# Fitting a helical minibinder to a DUF1795 protein

A tryptophan projects from a loop of the target, a DUF1795 domain-containing protein from Streptosporangiales, and meets two helices of a 67-residue minibinder. Beside it, the binder's helix 2 lies across the target's strands, flanked by a target helix.

Target sequence: MQWQRIEKPDFGYAVHVPQSWDERPPNLKNSPWETARFGDPTDRRHTVIVFRARTLPGWTAAEVAEEVQTSLRAAGFDDFRITDAQVSGRTGARLDCAKYDTGRVWAVRHYFVVHDDVRFTLGCGSFIPEEDDPLFAAMAERFEILNPV

Starting binder sequence: DELFERYEEKVDEITQNFKESLEDDDEDPADDYQRLAMSMSALGGAAKAAKKNDEGREVLEEFIDNR

The predicted pose of the binder on its target:
Amino acid sequence: MQWQRIEKPDFGYAVHVPQSWDERPPNLKNSPWETARFGDPTDRRHTVIVFRARTLPGWTAAEVAEEVQTSLRAAGFDDFRITDAQVSGRTGARLDCAKYDTGRVWAVRHYFVVHDDVRFTLGCGSFIPEEDDPLFAAMAERFEILNPV
Amino acid sequence: DELFERYEEKVDEITQNFKESLEDDDEDPADDYQRLAMSMSALGGAAKAAKKNDEGREVLEEFIDNR
Repeated sequence: MQWQRIEKPDFGYAVHVPQSWDERPPNLKNSPWETARFGDPTDRRHTVIVFRARTLPGWTAAEVAEEVQTSLRAAGFDDFRITDAQVSGRTGARLDCAKYDTGRVWAVRHYFVVHDDVRFTLGCGSFIPEEDDPLFAAMAERFEILNPV
Repeated sequence: DELFERYEEKVDEITQNFKESLEDDDEDPADDYQRLAMSMSALGGAAKAAKKNDEGREVLEEFIDNR
């Protein structure tokens, strides 16, 4: 697997994605805190969206993940599980869930890390999670929080 | 509480936008599903904080107002 590194210094992060993936502009109409979208231009089975938002002081990644479950449940997601996960070489959290439609299942693997009252989320999702889960984990490990100068 | 009424309206708005986007063949369905998940993630993170203190209410207001 070859990687490309994409820097977002105004948002304070860098992300590594497969070299074959495209970056697409964020869709701010319905997701105003989305900073970038990434995916394989030849395979519409998955996407990764990077999210950045302010949090309350002292919240952990796990606490962020727990709060997210309520809203996702209201939106029809199910099968929730929260686990510790390495994100940027730090202990973060992963939220697993799924949304069921007739004929397909969207699987969510949100990776959270918190730094200086800012939540970073790798919003990973796939129609085929058994194939994509190792890729999402590798992206979370390679995610970088850029220190302000 | 007017803030939480606005929260509920925002949830309904996001859900309706998702349904409309799925009907539009110009958008990748994977993006639609994940955007729903991300938007609800942002809103849910702020809602419980708003029940605890005024700083949490400001965060929820920011998310409701797309700031």

Every structure and outcome here reflects how a prediction model sees the interface, and none is a laboratory measurement. Each design adds mutations to the current lead, the best binder so far, and is compared with it. Mutations always belong to the binder.

## The middle of helix 2 and the target's helix

Q: After M38E, does the binder hold the target more or less avidly?

A: Apparently neither; predicted binding is about unchanged. Binder M38 rests against target I49, F51, H110, T121 and G123. Glutamate keeps F51 and T121, hydrogen-bonds to the latter and forms a salt bridge with target R119. These polar interactions may repay the lost packing. The starting design remains the lead.

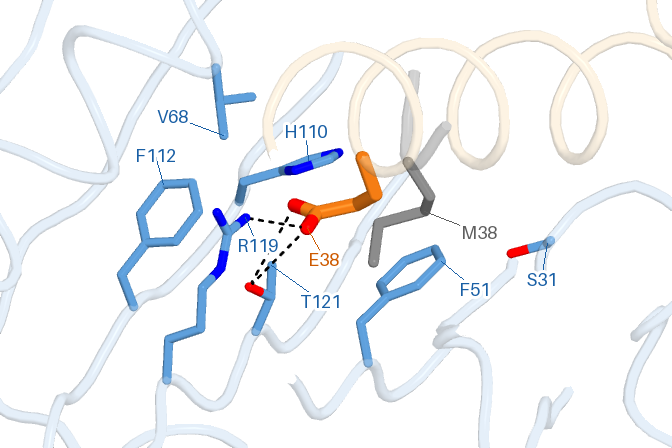
M38E near target F51, H110, R119 and T121, with the old side chain gray, the new one orange and target residues blue. These views use one predicted model apiece and draw its polar contacts as dashes; only those that persist from model to model count as bonds in the text.

Q: Is Y7F tolerated without loss of affinity?

A: Yes, with modelled affinity about the same. Removing the hydroxyl from this helix 1 residue ends its hydrogen bond to target S71, which the ring now only grazes. That bond seems to contribute little, and the lead stands.

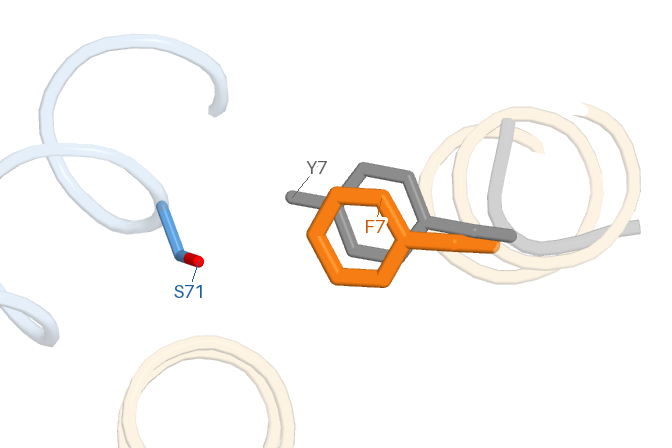
Y7F beside target S71.

Q: Relative to the current lead, is the A37P design a tighter or a looser binder?

A: Looser, by prediction. Binder A37 sits in helix 2 against target F77. The proline cannot be placed reliably, so contacts offer no explanation. Proline lacks a backbone amide hydrogen and may distort the helix. Alanine stays.

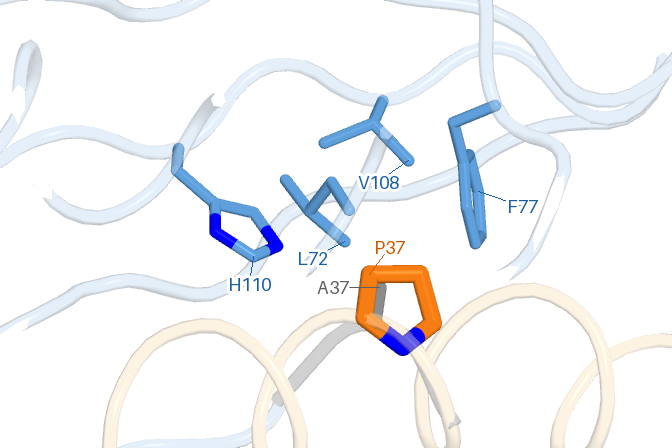
A37P laid onto the earlier pose, near target L72, F77, V108 and H110.

Q: True or false: G45M would cost the binder some of its binding.

A: False; it gains a great deal of predicted binding. Binder G45, in helix 2, scarcely reaches target E67. Methionine packs against target W59, V64 and E67, probably covering surface that glycine leaves bare. It also favors a helix more than glycine does. This design becomes the lead.

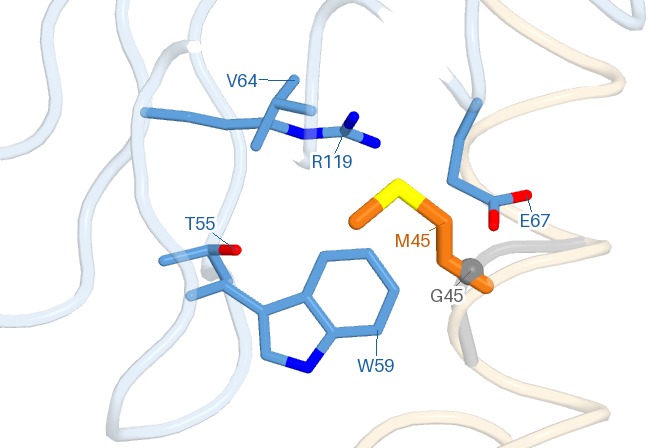
G45M near target W59, V64 and E67, with the old binder laid onto the new pose.

## The target's strands and neighboring loops

Q: Is there any binding benefit from Q34M?

A: None. It is a large predicted liability. Binder Q34, in helix 2, hydrogen-bonds to target W106 and H110 and packs against W106 and V108. Methionine exchanges all this for contact with target G123, apparently too little packing to compensate. Glutamine is retained.

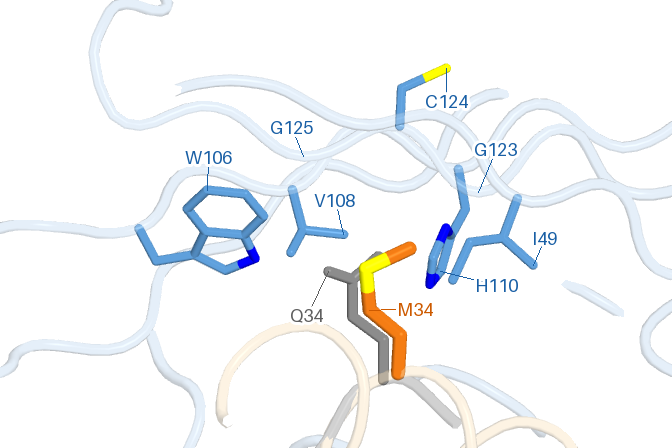
Q34M among target W106, V108, H110 and G123.

Q: After I14A, does the binder engage the target more or less avidly?

A: Less avidly, the prediction suggests. Binder I14, in helix 1, only brushes target N30 and P32, and alanine only brushes N30. Yet the pose shifts, breaking the salt bridge from binder E20 to target K29 and the hydrogen bond from binder S21 to target N30. Isoleucine may help position its helix, and it stays.

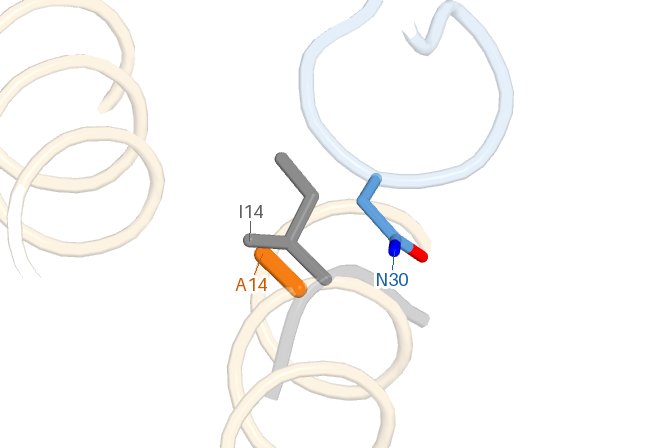
I14A near target N30, with the old binder laid onto the new pose.

Q: Is A42I tolerated without loss of affinity?

A: Yes, and computed affinity even improves. Binder A42, in helix 2, touches W33, the target's loop tryptophan. Isoleucine keeps that contact and extends to target A53, so its branched side chain plausibly fills a small hydrophobic gap between loop and strand. A42I joins G45M in the lead.

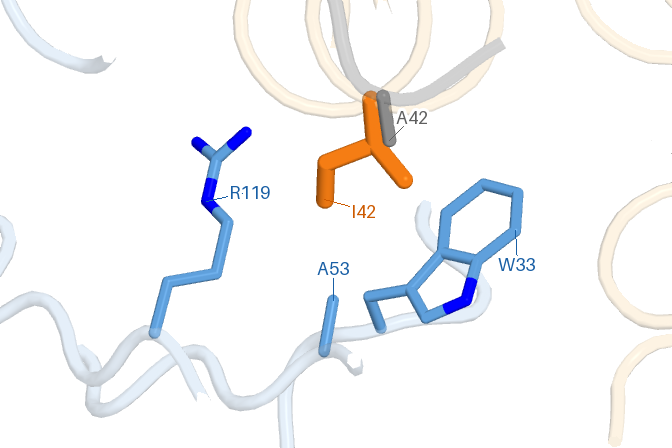
A42I beside target W33, A53 and R119.

## The start of helix 2, together with helix 3

Q: Compared with the current lead, does D28P/D31E/E62D bind more tightly or more loosely?

A: Neither; expected affinity roughly matches. Binder loop position 28 has only glancing contacts before and after. At binder position 31, glutamate gives up target I49, keeps W106 and gains packing and a hydrogen bond with T47. Binder D62 preserves the salt bridge to target R54. Gains and losses could be cancelling, and the lead is unchanged.

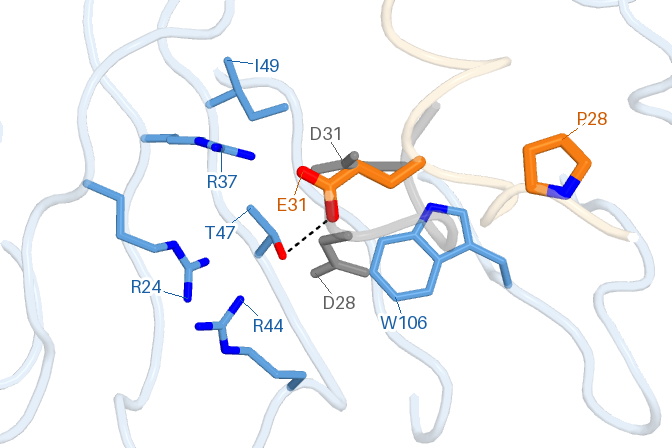
D31E and D28P near target R24, R44, T47, I49 and W106.

Q: True or false: D31E/E62D/F63A would weaken binding.

A: False; modelled binding strengthens. Binder E31 hydrogen-bonds to target T47 in place of aspartate's packing against I49 and W106, and binder D62 again pairs with target R54. F63A removes a ring that lies against target W33 and R54, leaving only a faint touch on W33. This comparison alone cannot divide the credit. All three mutations enter the lead.

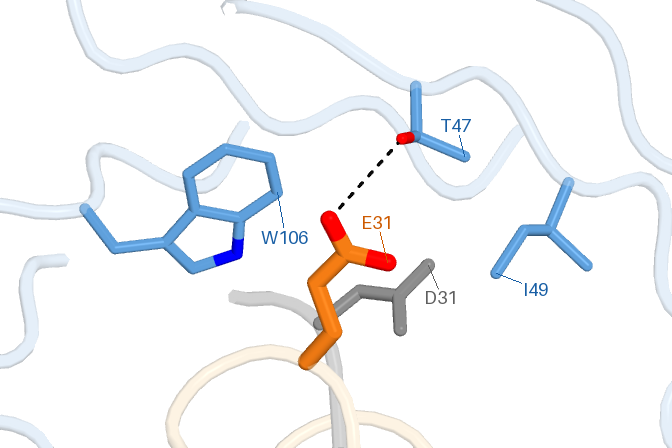
D31E beside target T47, I49 and W106.

Q: Does A30I/Q34I/E58H bring any binding benefit?

A: No benefit and no harm are predicted. Binder position 30 keeps target W106 and trades K99 for F127, while E58H forfeits a salt bridge to target R54. Binder I34 loses glutamine's hydrogen bonds but packs against target F77 and H110. Those bonds thus appear replaceable in some settings, perhaps by suitable packing at position 34 or nearby. The lead stands.

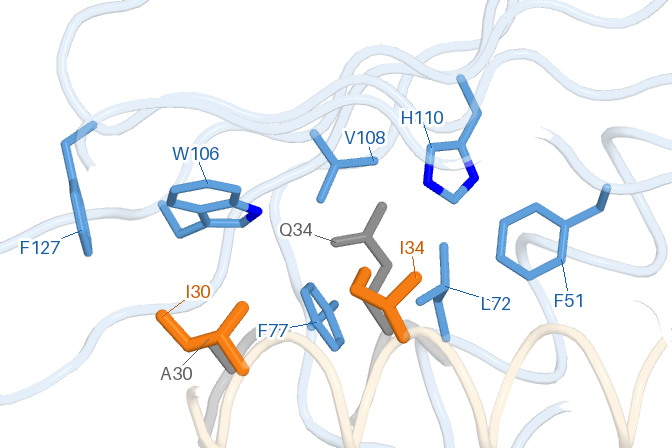
Q34I and A30I among target F77, W106, H110 and F127.

## Along the contact face of helix 2

Q: After I42L, is the target bound more or less avidly?

A: Far less avidly, according to the prediction. Leucine touches target W33 and A53 just as isoleucine does, but also meets R119, and the hydrogen bond from binder S41 to that arginine disappears. Moving the branch one carbon outward may crowd R119. Isoleucine stays.

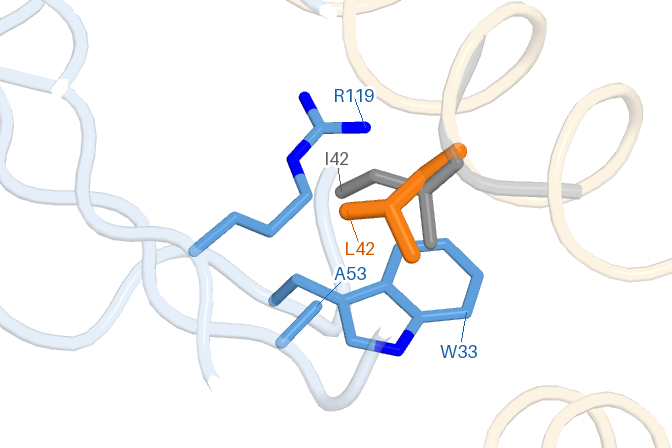
I42L beside target W33, A53 and R119.

Q: Can the binder take Y33V without losing affinity?

A: No, predicted affinity falls. Tyrosine and valine both lie against target A75, F77 and K99, so the list of partners does not explain the loss. Valine may cover them less fully or sit less comfortably in the helix. The lead keeps tyrosine.

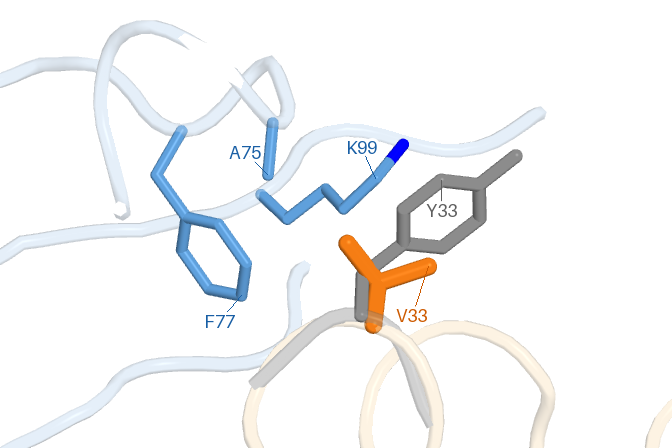
Y33V against target A75, F77 and K99.

Q: Relative to the current lead, is the M38S design tighter or looser?

A: Much looser, as modelled. Binder M38 spans target F51, V68, H110 and T121, whereas serine reaches only F51. Since glutamate is tolerated here in the starting design, the likely problem is short reach more than polarity. Methionine remains.

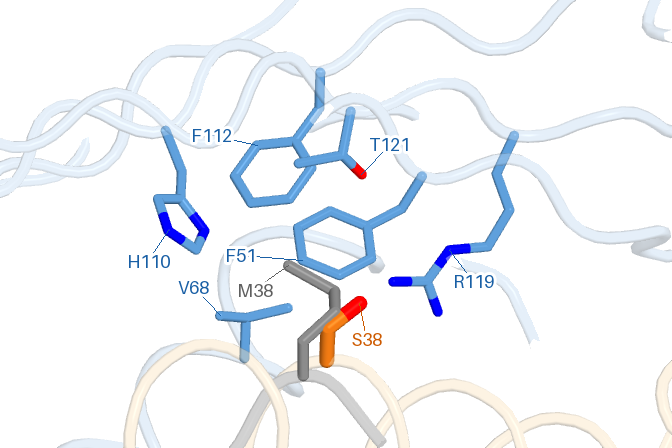
M38S among target F51, V68, H110 and T121.

## Charged residues around the interface

Q: True or false: K10E/K48E/R67H would cost the binder some binding.

A: True, computed binding drops. Binder position 10, in helix 1, hardly meets the target either way, and the terminal H67 gains packing against target P32 and W33. Binder K48, in helix 2, forms a salt bridge with target E67, while E48 finds no lasting partner. Charge reversal is a plausible cause, though it is not tested alone. The lead is unchanged.

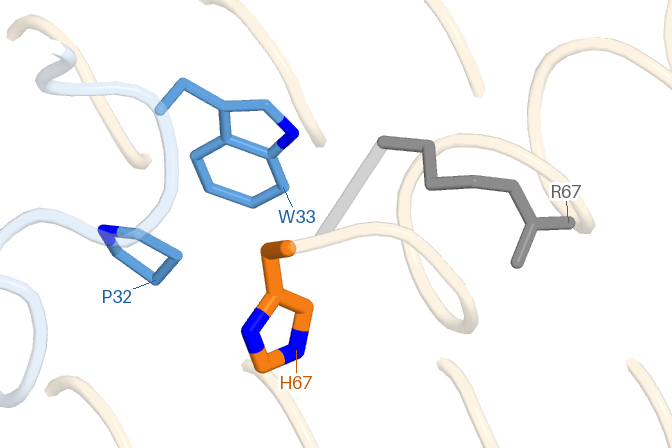
R67H near target P32 and W33, with the old binder laid onto the new pose.

Q: Is any binding gained from E27D/M38E/I42P?

A: None; the combination is a severe predicted liability. In the binder's loop, D27 pairs with target R24 and R37, where E27 has no stable contact. Binder E38 loses target V68 but again bridges to R119. Binder P42 keeps target W33 and A53 and adds R119. Proline may strain helix 2, but its effect cannot be separated from the others. None is carried forward.

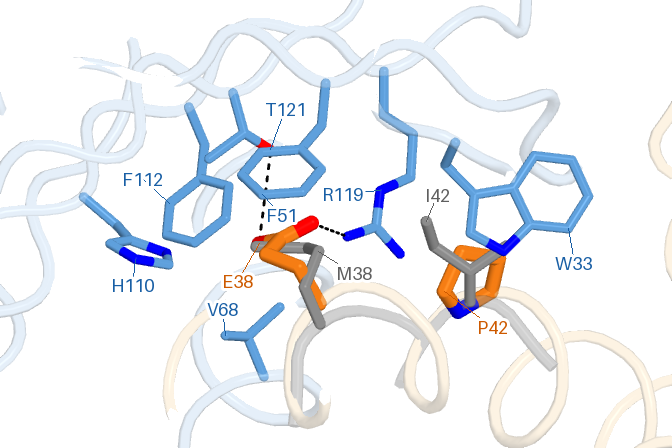
M38E and I42P near target W33, F51, R119 and T121.

Q: With R35M, does the binder bind more or less avidly?

A: Less avidly, it seems from the model. Binder R35, in helix 2, packs against target N27, S31 and I49 and forms a salt bridge with target E34, despite the nearby positive charge of target R37. Methionine touches target N27, N30 and S31 but has no charge to pair. The salt bridge apparently outweighs the repulsion, and arginine stays.

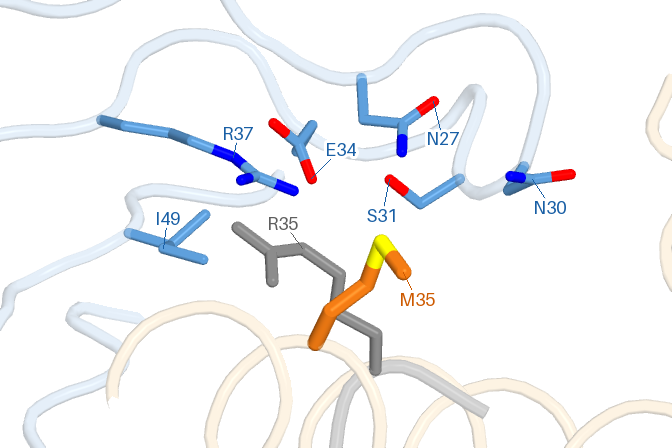
R35M among target N27, N30, S31, E34 and R37.

Q: Is A30W/I42E/E58T tolerated with affinity intact?

A: No, affinity is expected to decline. Binder W30 adds target D101 and F127 to alanine's contacts with K99 and W106. Binder E42 keeps target W33 but exchanges A53 packing for a salt bridge with R119, and E58T gives up the bridge to target R54. The new contacts seem not to cover the losses, although no single mutation can be blamed. The lead stands.

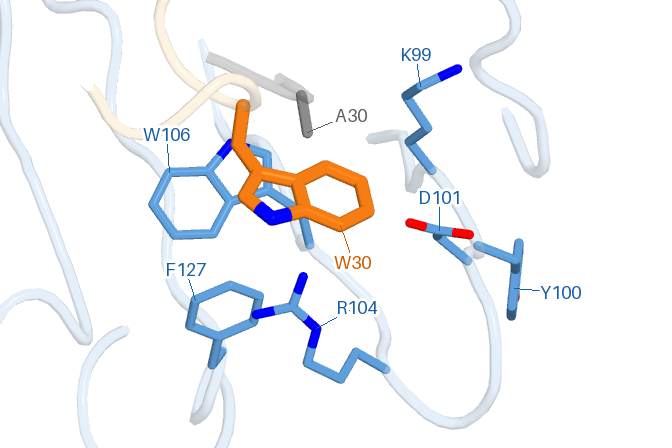
A30W near target K99, D101, W106 and F127.

Q: Set against the current lead, is the E31D design a tighter or a looser binder?

A: Looser, in the prediction. Binder E31 packs against target T47 and hydrogen-bonds to it. Aspartate has the same charge but is one methylene shorter, and only skims target T47 and W106. This reversal isolates position 31, suggesting that glutamate's reach contributes to the gain from D31E/E62D/F63A. Glutamate is kept.

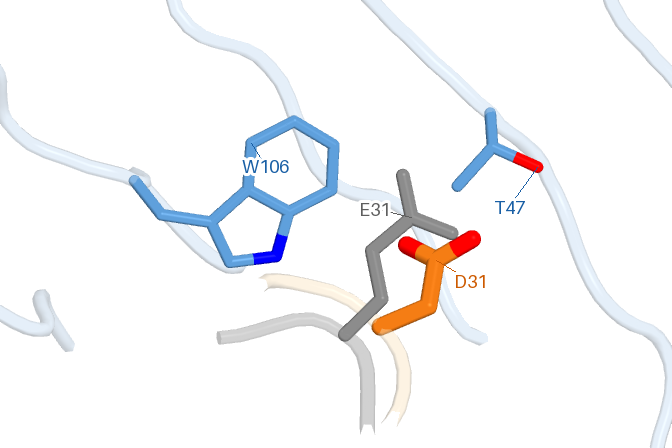
E31D beside target T47 and W106.

## The whole interface

The best design carries D31E/A42I/G45M/E62D/F63A. It is predicted to bind far better than the start, and its interface is modelled with confidence.

Final binder sequence: DELFERYEEKVDEITQNFKESLEDDDEDPAEDYQRLAMSMSILGMAAKAAKKNDEGREVLEDAIDNR

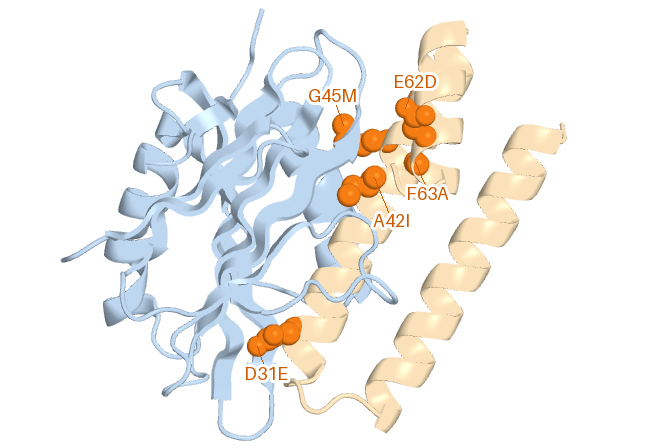
The final complex, with the target pale blue, the binder pale orange and side chains that differ from the start as orange spheres.

The predictions favor an interface carried by helix 2, with well-fitted hydrophobic side chains. These are methionine at binder position 45 against target W59 and V64, isoleucine at 42 against target W33 and A53, a long residue such as methionine at 38 over target F51 and T121, and tyrosine in preference to valine at 33.

They also favor polar groups that reach their partners: binder E31 to target T47, binder R35 to target E34 and, less certainly, binder K48 to target E67. Glutamine suits binder position 34, beside target W106 and H110; methionine fares badly there, and isoleucine is tolerated in the one combination tried. Binder I14 is worth keeping, while the Y7 hydroxyl appears optional.

The changes to avoid, on these predictions, are proline within helix 2, glycine at 45, serine at 38, and two seemingly mild substitutions: leucine at 42 and aspartate at 31.